# Substitutions in a minibinder against Vps25

The target is vacuolar protein-sorting-associated protein 25 (Vps25) from Schizosaccharomyces pombe.

Target sequence: MRVPSIYNFPPFFTRQLNDNTWHSQKAAWQMWILLWCRENRQTSITINPELLESSLLHNSTIHRTLPLSVFREIVEDMVKQNLAEWTEKRNPKDVFWVYWRSISEWGNMILKWLSDMGREGSICTFYELQEQYKEVDCLDEVLLHKVLELLMKKGNIELMKGSSGKYSGFKVLKA

Starting minibinder: MSIYEEAQIIVNESEKEYRKDPSKRKEIEKKLRDKIISLLKSHGFSDKKIKTVDIFIFFNDDGSIKLLIDIPQ

All structures and binding outcomes described here were predicted by computation, and none was measured in an assay.

## The first helix and the C-terminal loop

The first design carried Y4S, in the binder's first helix, and was probably a poorer predicted binder than the starting sequence. Tyr4 had rested against target Arg15 and Leu17, whereas the much smaller serine reached only Leu17. Binder Ile3 also lost Leu17. New contacts from the second strand to target Asn18, Asn20 and Thr21 apparently did not make up for the missing ring. The starting sequence remained the working design.

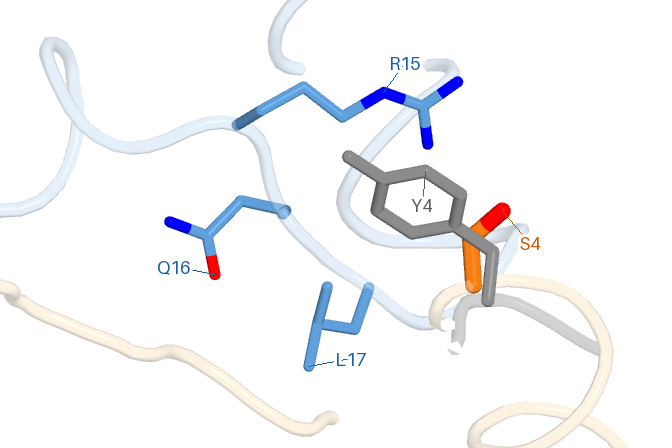
Y4S beside target Arg15, Gln16 and Leu17, with the old side chain in gray, the new one in orange and target residues in blue. Only one of the repeated predictions is pictured each time, with dashes for its possible hydrogen bonds; the description keeps to bonds found in a majority of the models.

With Q8E, one turn along the helix, predicted binding was unchanged. Like the glutamine, Glu8 lay against target Asp19 and hydrogen-bonded to its backbone. It also brought a negative charge close to that aspartate, normally an unfavorable pairing, but one with no evident cost here. Gln8 was kept.

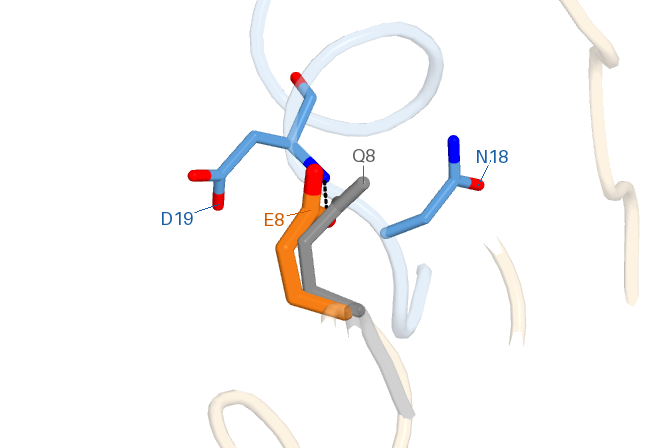
Q8E with target Asn18 and Asp19.

P72E, in the binder's C-terminal loop, also left predicted binding about the same. Pro72 had leaned on target Arg64. The glutamate only grazed that arginine and formed no salt bridge, despite their opposite charges. Binder Gln73 moved against Arg64, perhaps compensating, while Gln8 lost its packing with target Asp19. The substitution was not adopted.

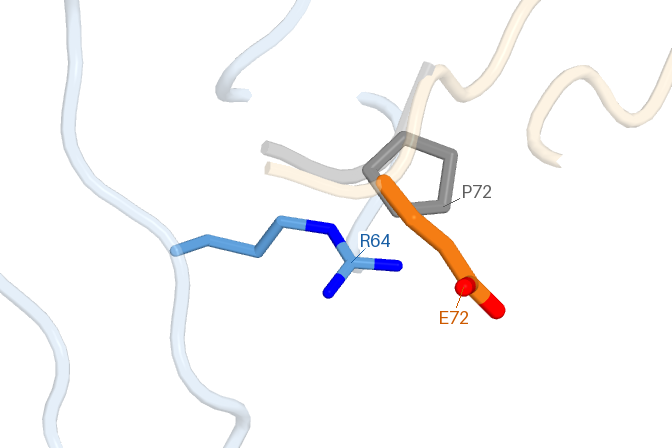
P72E with target Arg64.

## The strands and the target surface around Pro11 and Gln16

F56I/D70W changed both binder strands and greatly reduced predicted binding. Phe56 had contacted target Pro11, and Asp70 had sat against Pro10 and Pro11 while forming a salt bridge with Arg64. The new design could not be placed reliably on the target, so its contacts cannot be interpreted. Loss of the charge pair, crowding by tryptophan and removal of the phenyl ring are all possible causes. Both substitutions were dropped.

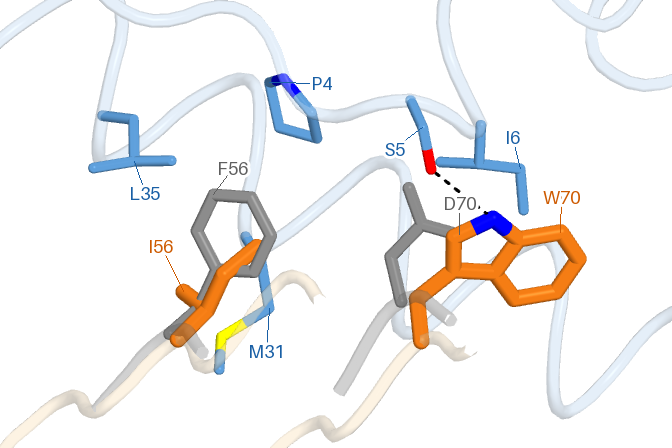
F56I/D70W, with the previous binder overlaid on the new pose and target Pro4, Ser5, Ile6, Met31 and Leu35 drawn.

I69W, in the second strand, gave a much poorer predicted binder. Ile69 had made a backbone hydrogen bond to target Gln16 and a hydrophobic contact with Leu17. With tryptophan there, no dependable arrangement of the complex emerged. A reasonable inference is that the indole was too large for the space beside the target, and the working design stayed as it was.

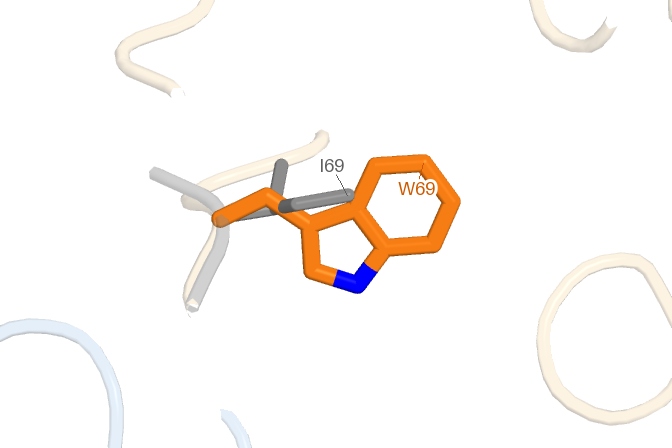
I69W, with the previous binder overlaid on the new pose.

The next design, L68Y/I69L, greatly improved predicted binding. Leu68 had touched target Phe9 and Gln16, whereas Tyr68 lay across Phe9, Pro11 and Thr21. Leu69 preserved the backbone bond to target Gln16 and the contact with Leu17. Nearby, binder Ile65 gained a backbone hydrogen bond to target Asn20, and binder Lys66 a hydrogen bond to Ser24.

Aromatic rings pack well against phenylalanine and proline, which makes the tyrosine an appealing explanation, although the substitutions were not tested apart. Both were carried into the new working design.

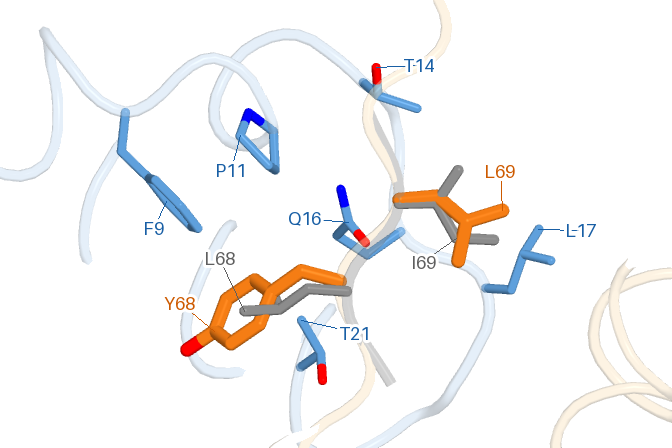
L68Y/I69L among target Phe9, Pro11, Thr14, Gln16, Leu17 and Thr21.

Adding D54T/L69V made no appreciable difference to predicted binding. Binder position 54, in the first strand, had no lasting target contact as either aspartate or threonine. Val69 met target Gln16 and Leu17 as leucine had, and binder Lys66 and Leu67 picked up packing with Thr21 and Asn18, respectively. Position 69 thus seemed to accept a smaller branched hydrocarbon. Neither substitution was retained.

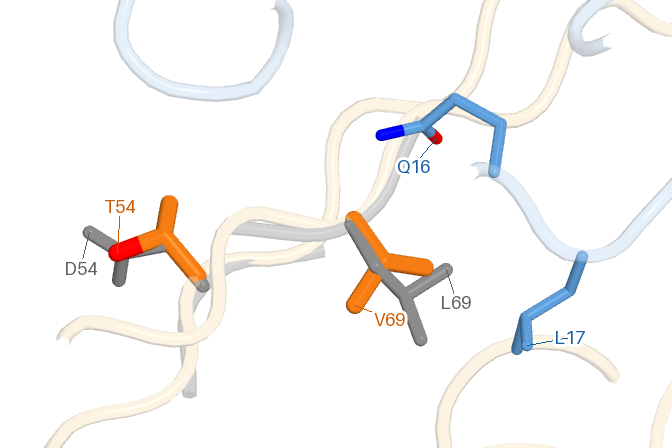
D54T/L69V, shown with target Gln16 and Leu17.

Predicted binding was reduced by Y68L/L69N. Leu68 reached target Phe9, Pro11 and Gln16 but not Thr21. Asn69 kept the backbone bond to Gln16 and added hydrogen bonds to the backbone of target Arg15 and Leu17. Elsewhere, bonds to target Asn18 appeared, but binder Ala7 lost Leu17, Phe56 lost Pro11 and Lys66 lost Ser24.

Extra hydrogen bonds need not help, because a polar group must give up its bonds to water to make them. That cost, the missing aromatic ring or both may explain the result. Tyr68 and Leu69 stayed.

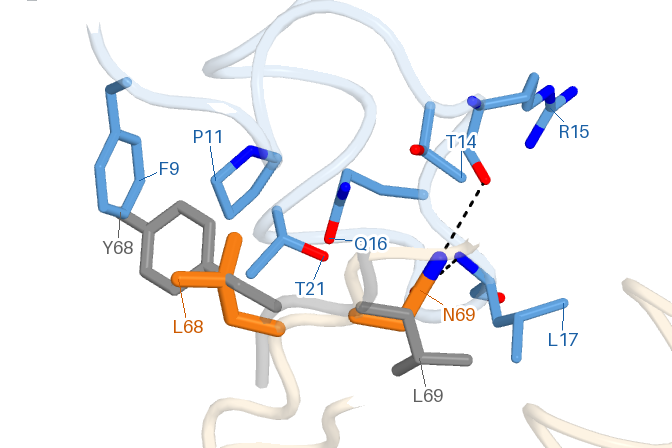
Y68L/L69N with target Phe9, Pro11, Thr14, Arg15, Gln16, Leu17 and Thr21.

F56M/K66Q was neither a better nor a poorer predicted binder. Met56 covered target Phe9 and Pro11 as Phe56 did in the working design, suggesting that a flexible hydrophobic chain could stand in for the ring. Gln66 gave up the lysine's hydrogen bond to target Ser24 and only brushed Asn18, Asn20, Thr21 and Ser24, so that bond appeared dispensable. The pair was set aside.

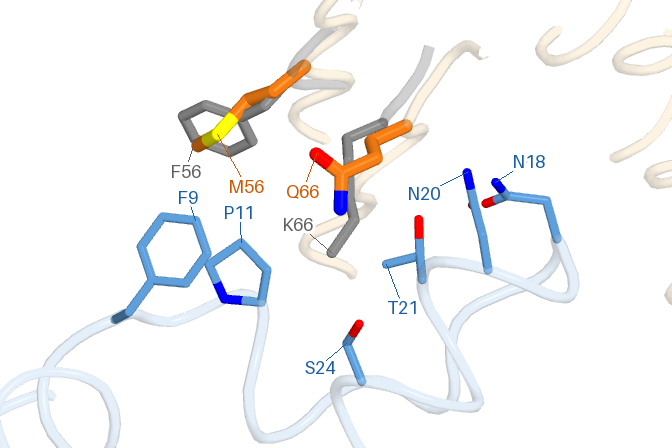
F56M/K66Q with target Phe9, Pro11, Asn18, Asn20, Thr21 and Ser24.

## Helix, strand and loop along target Phe9 to Thr21

A7W/I71N, which altered the helix and the C-terminal loop, reduced predicted binding. For all its bulk, Trp7 contacted only target Leu17, as alanine had. The surrounding helix contacts shifted: binder Ile3 left Leu17, Gln8 lost its bond to the target Asp19 backbone, and Tyr4 exchanged packing on Arg15 for a hydrogen bond while reaching Asn18 and Asp19. In the loop, Asn71 held the backbone bond to target Thr14 but lost the isoleucine's packing there. Either disturbance could have been responsible, and neither substitution was kept.

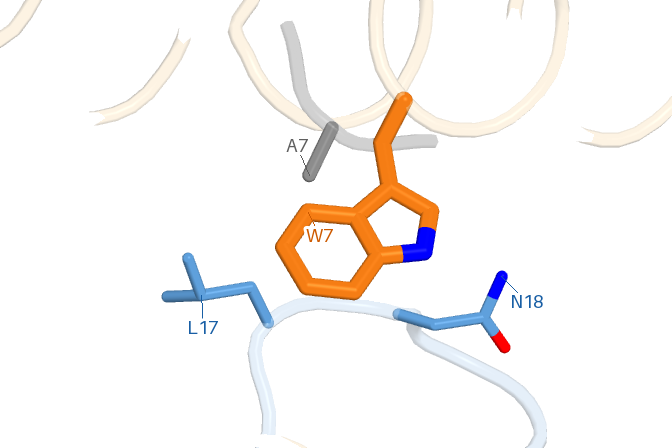
A7W beside target Leu17 and Asn18.

Y68W, made alone, improved predicted binding. Trp68 retained the tyrosine's contacts with target Phe9, Pro11 and Thr21 and extended to Ile6, Gln16 and Gln25. The larger indole probably covered this patch more completely, meeting both its hydrophobic residues and the carbon portions of its polar ones. The contrast with I69W is useful: neighboring side chains on a strand point in opposite directions, so they can have very different room available. Trp68 joined the working design.

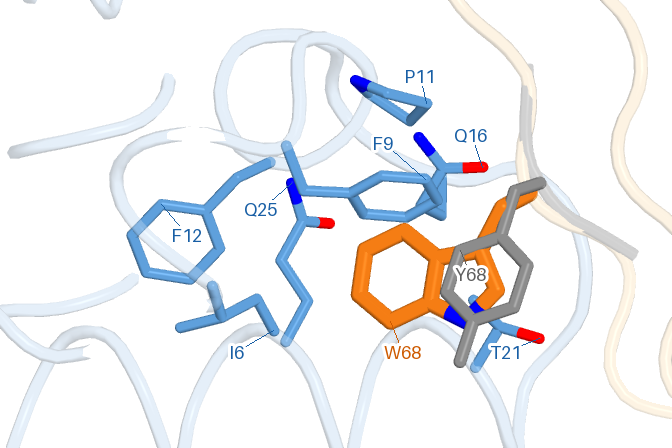
Y68W among target Ile6, Phe9, Pro11, Phe12, Gln16, Thr21 and Gln25.

After K66E/W68Y, predicted binding was essentially unchanged. Tyr68 drew back to target Phe9, Pro11 and Thr21, and Glu66 lost the Ser24 bond, only skimming Asn20 and Thr21. Binder Ala7 and Leu67 gained contacts with target Asn18, while losses included the Ile65 bond to target Asn20. Since tryptophan had outperformed tyrosine as a single substitution, Glu66 may have offset the reversal, but the contacts do not show how. The working design kept Lys66 and Trp68.

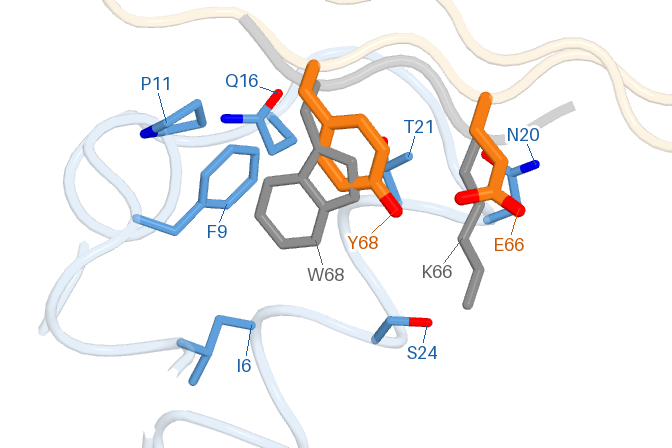
K66E/W68Y with target Ile6, Phe9, Pro11, Gln16, Asn20, Thr21 and Ser24.

E15Q/W68T produced a poorer predicted binder. In the helix, Glu15 had made only glancing contact with target Asn20, and Gln15 made no steady contact. The change at binder position 68 was more extensive, as threonine reached only Pro11 of the patch that tryptophan had covered. Binder Phe56 also lost target Phe9 and Pro11, and Val11 lost Asn18, although Leu67 and Gln73 gained packing. Uncovering the patch seems the likelier cause, though it was not isolated. The design was discarded.

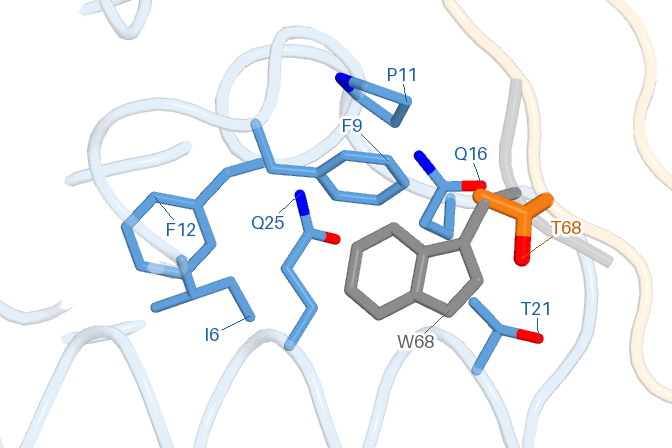
W68T with target Ile6, Phe9, Pro11, Phe12, Gln16, Thr21 and Gln25.

With I3Y/I71L, predicted binding was again reduced. Tyr3 in the helix still rested on target Leu17, and Leu71 in the loop kept both the packing and the backbone bond at Thr14. Binder Gln8 even gained target Asn18, and Trp68 gained Phe12. The contacts do not explain this result, and both isoleucines were retained.

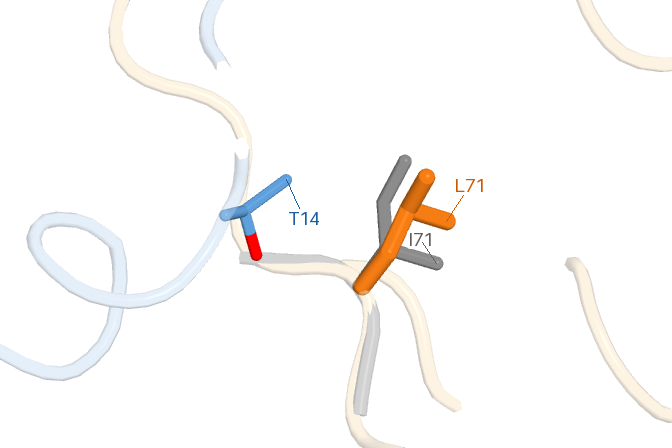
I71L beside target Thr14.

The W68A/L69I design was a poorer predicted binder as well. Ala68 touched target Phe9 and Pro11, but its methyl group could not reach Ile6, Gln16, Thr21 or Gln25. Ile69 reproduced the leucine's contacts. Binder Leu67 gained target Asn18 as Val11 lost it, and Lys66 lost its bond to target Ser24. Reduced coverage at position 68 would fit the threonine result, though the isoleucine may also have contributed. Trp68 and Leu69 remained.

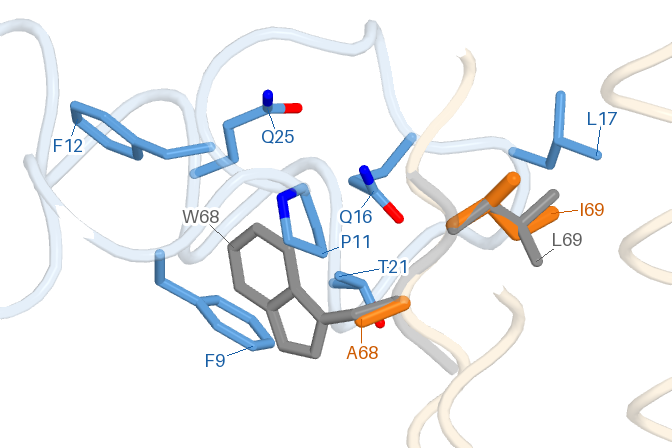
W68A/L69I with target Phe9, Pro11, Phe12, Gln16, Leu17, Thr21 and Gln25.

## The edge facing target Asn18 to Ser24

V11T/K66R sharply reduced predicted binding. Val11 in the helix had packed against target Asn18, which the similarly sized but polar threonine scarcely reached. Arg66 kept the hydrogen bond to target Ser24 and added packing with Thr21. Binder Tyr4 and Gln8 made new contacts, but Gln8 stopped packing on target Asp19, Ile65 lost its backbone bond to Asn20, and distant Pro72 left Arg64. Such scattered changes suggest that two conservative substitutions shifted how the binder sat, though neither can be blamed alone. Both were rejected.

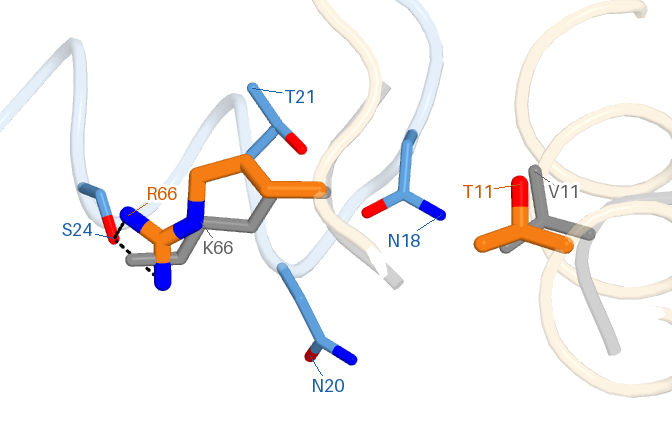
V11T/K66R with target Asn18, Asn20, Thr21 and Ser24.

D61K/K66N gave a better predicted binder. Asn66 hydrogen-bonded to target Thr21 in place of the lysine's bond to Ser24. A short amide loses less freedom than a long lysine when held in place, which may have helped. Binder position 61, in a loop, had no persistent target contact before or after, but its charge reversal could have acted at a distance or on the loop itself, so the credit cannot be assigned. Both substitutions entered the working design.

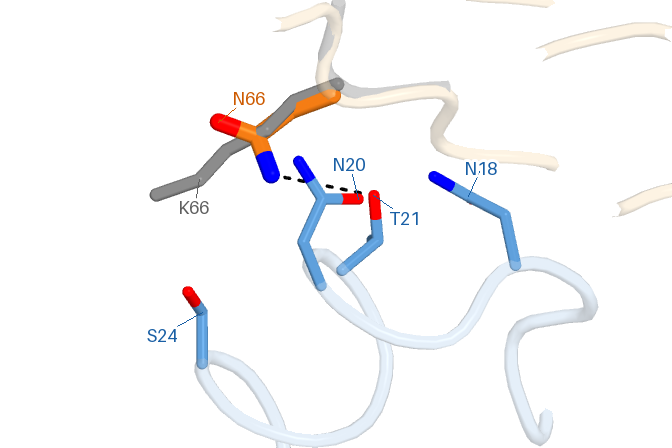
K66N with target Asn18, Asn20, Thr21 and Ser24.

## The interface as a whole

The best design overall carried D61K/K66N/L68W/I69L relative to the start. It was a far better predicted binder than the starting sequence, and its interface was modelled with confidence.

Final sequence: MSIYEEAQIIVNESEKEYRKDPSKRKEIEKKLRDKIISLLKSHGFSDKKIKTVDIFIFFNKDGSINLWLDIPQ

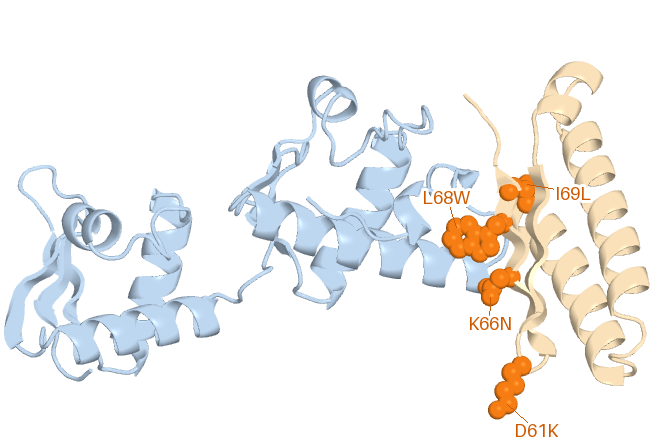
The final complex, with the target in pale blue, the binder in pale orange and side chains that differ from the start as orange spheres.

The predictions favor a binder whose second strand and following loop run along the target, with backbone hydrogen bonds from binder positions 65, 67, 69 and 71 to target Asn18 and Asn20, Thr21, Gln16 and Thr14, respectively. On that frame they favor a large aromatic at position 68, with tryptophan giving the broadest coverage around target Phe9 and Pro11, and a moderate aliphatic such as leucine or valine at 69, against target Leu17. Phenylalanine or methionine suited position 56. Position 66 accepted several polar residues, and asparagine, together with Lys61, did best.

The predictions also support keeping binder Ile3, Tyr4 and Ala7 around target Leu17, Val11 at Asn18, Ile71 at Thr14 and Asp70 paired with Arg64, although most of that evidence came from double substitutions. They argue most directly against tryptophan at 69 and, less conclusively, against small residues at 4 or 68 and polar replacements at 11, 69 or 71.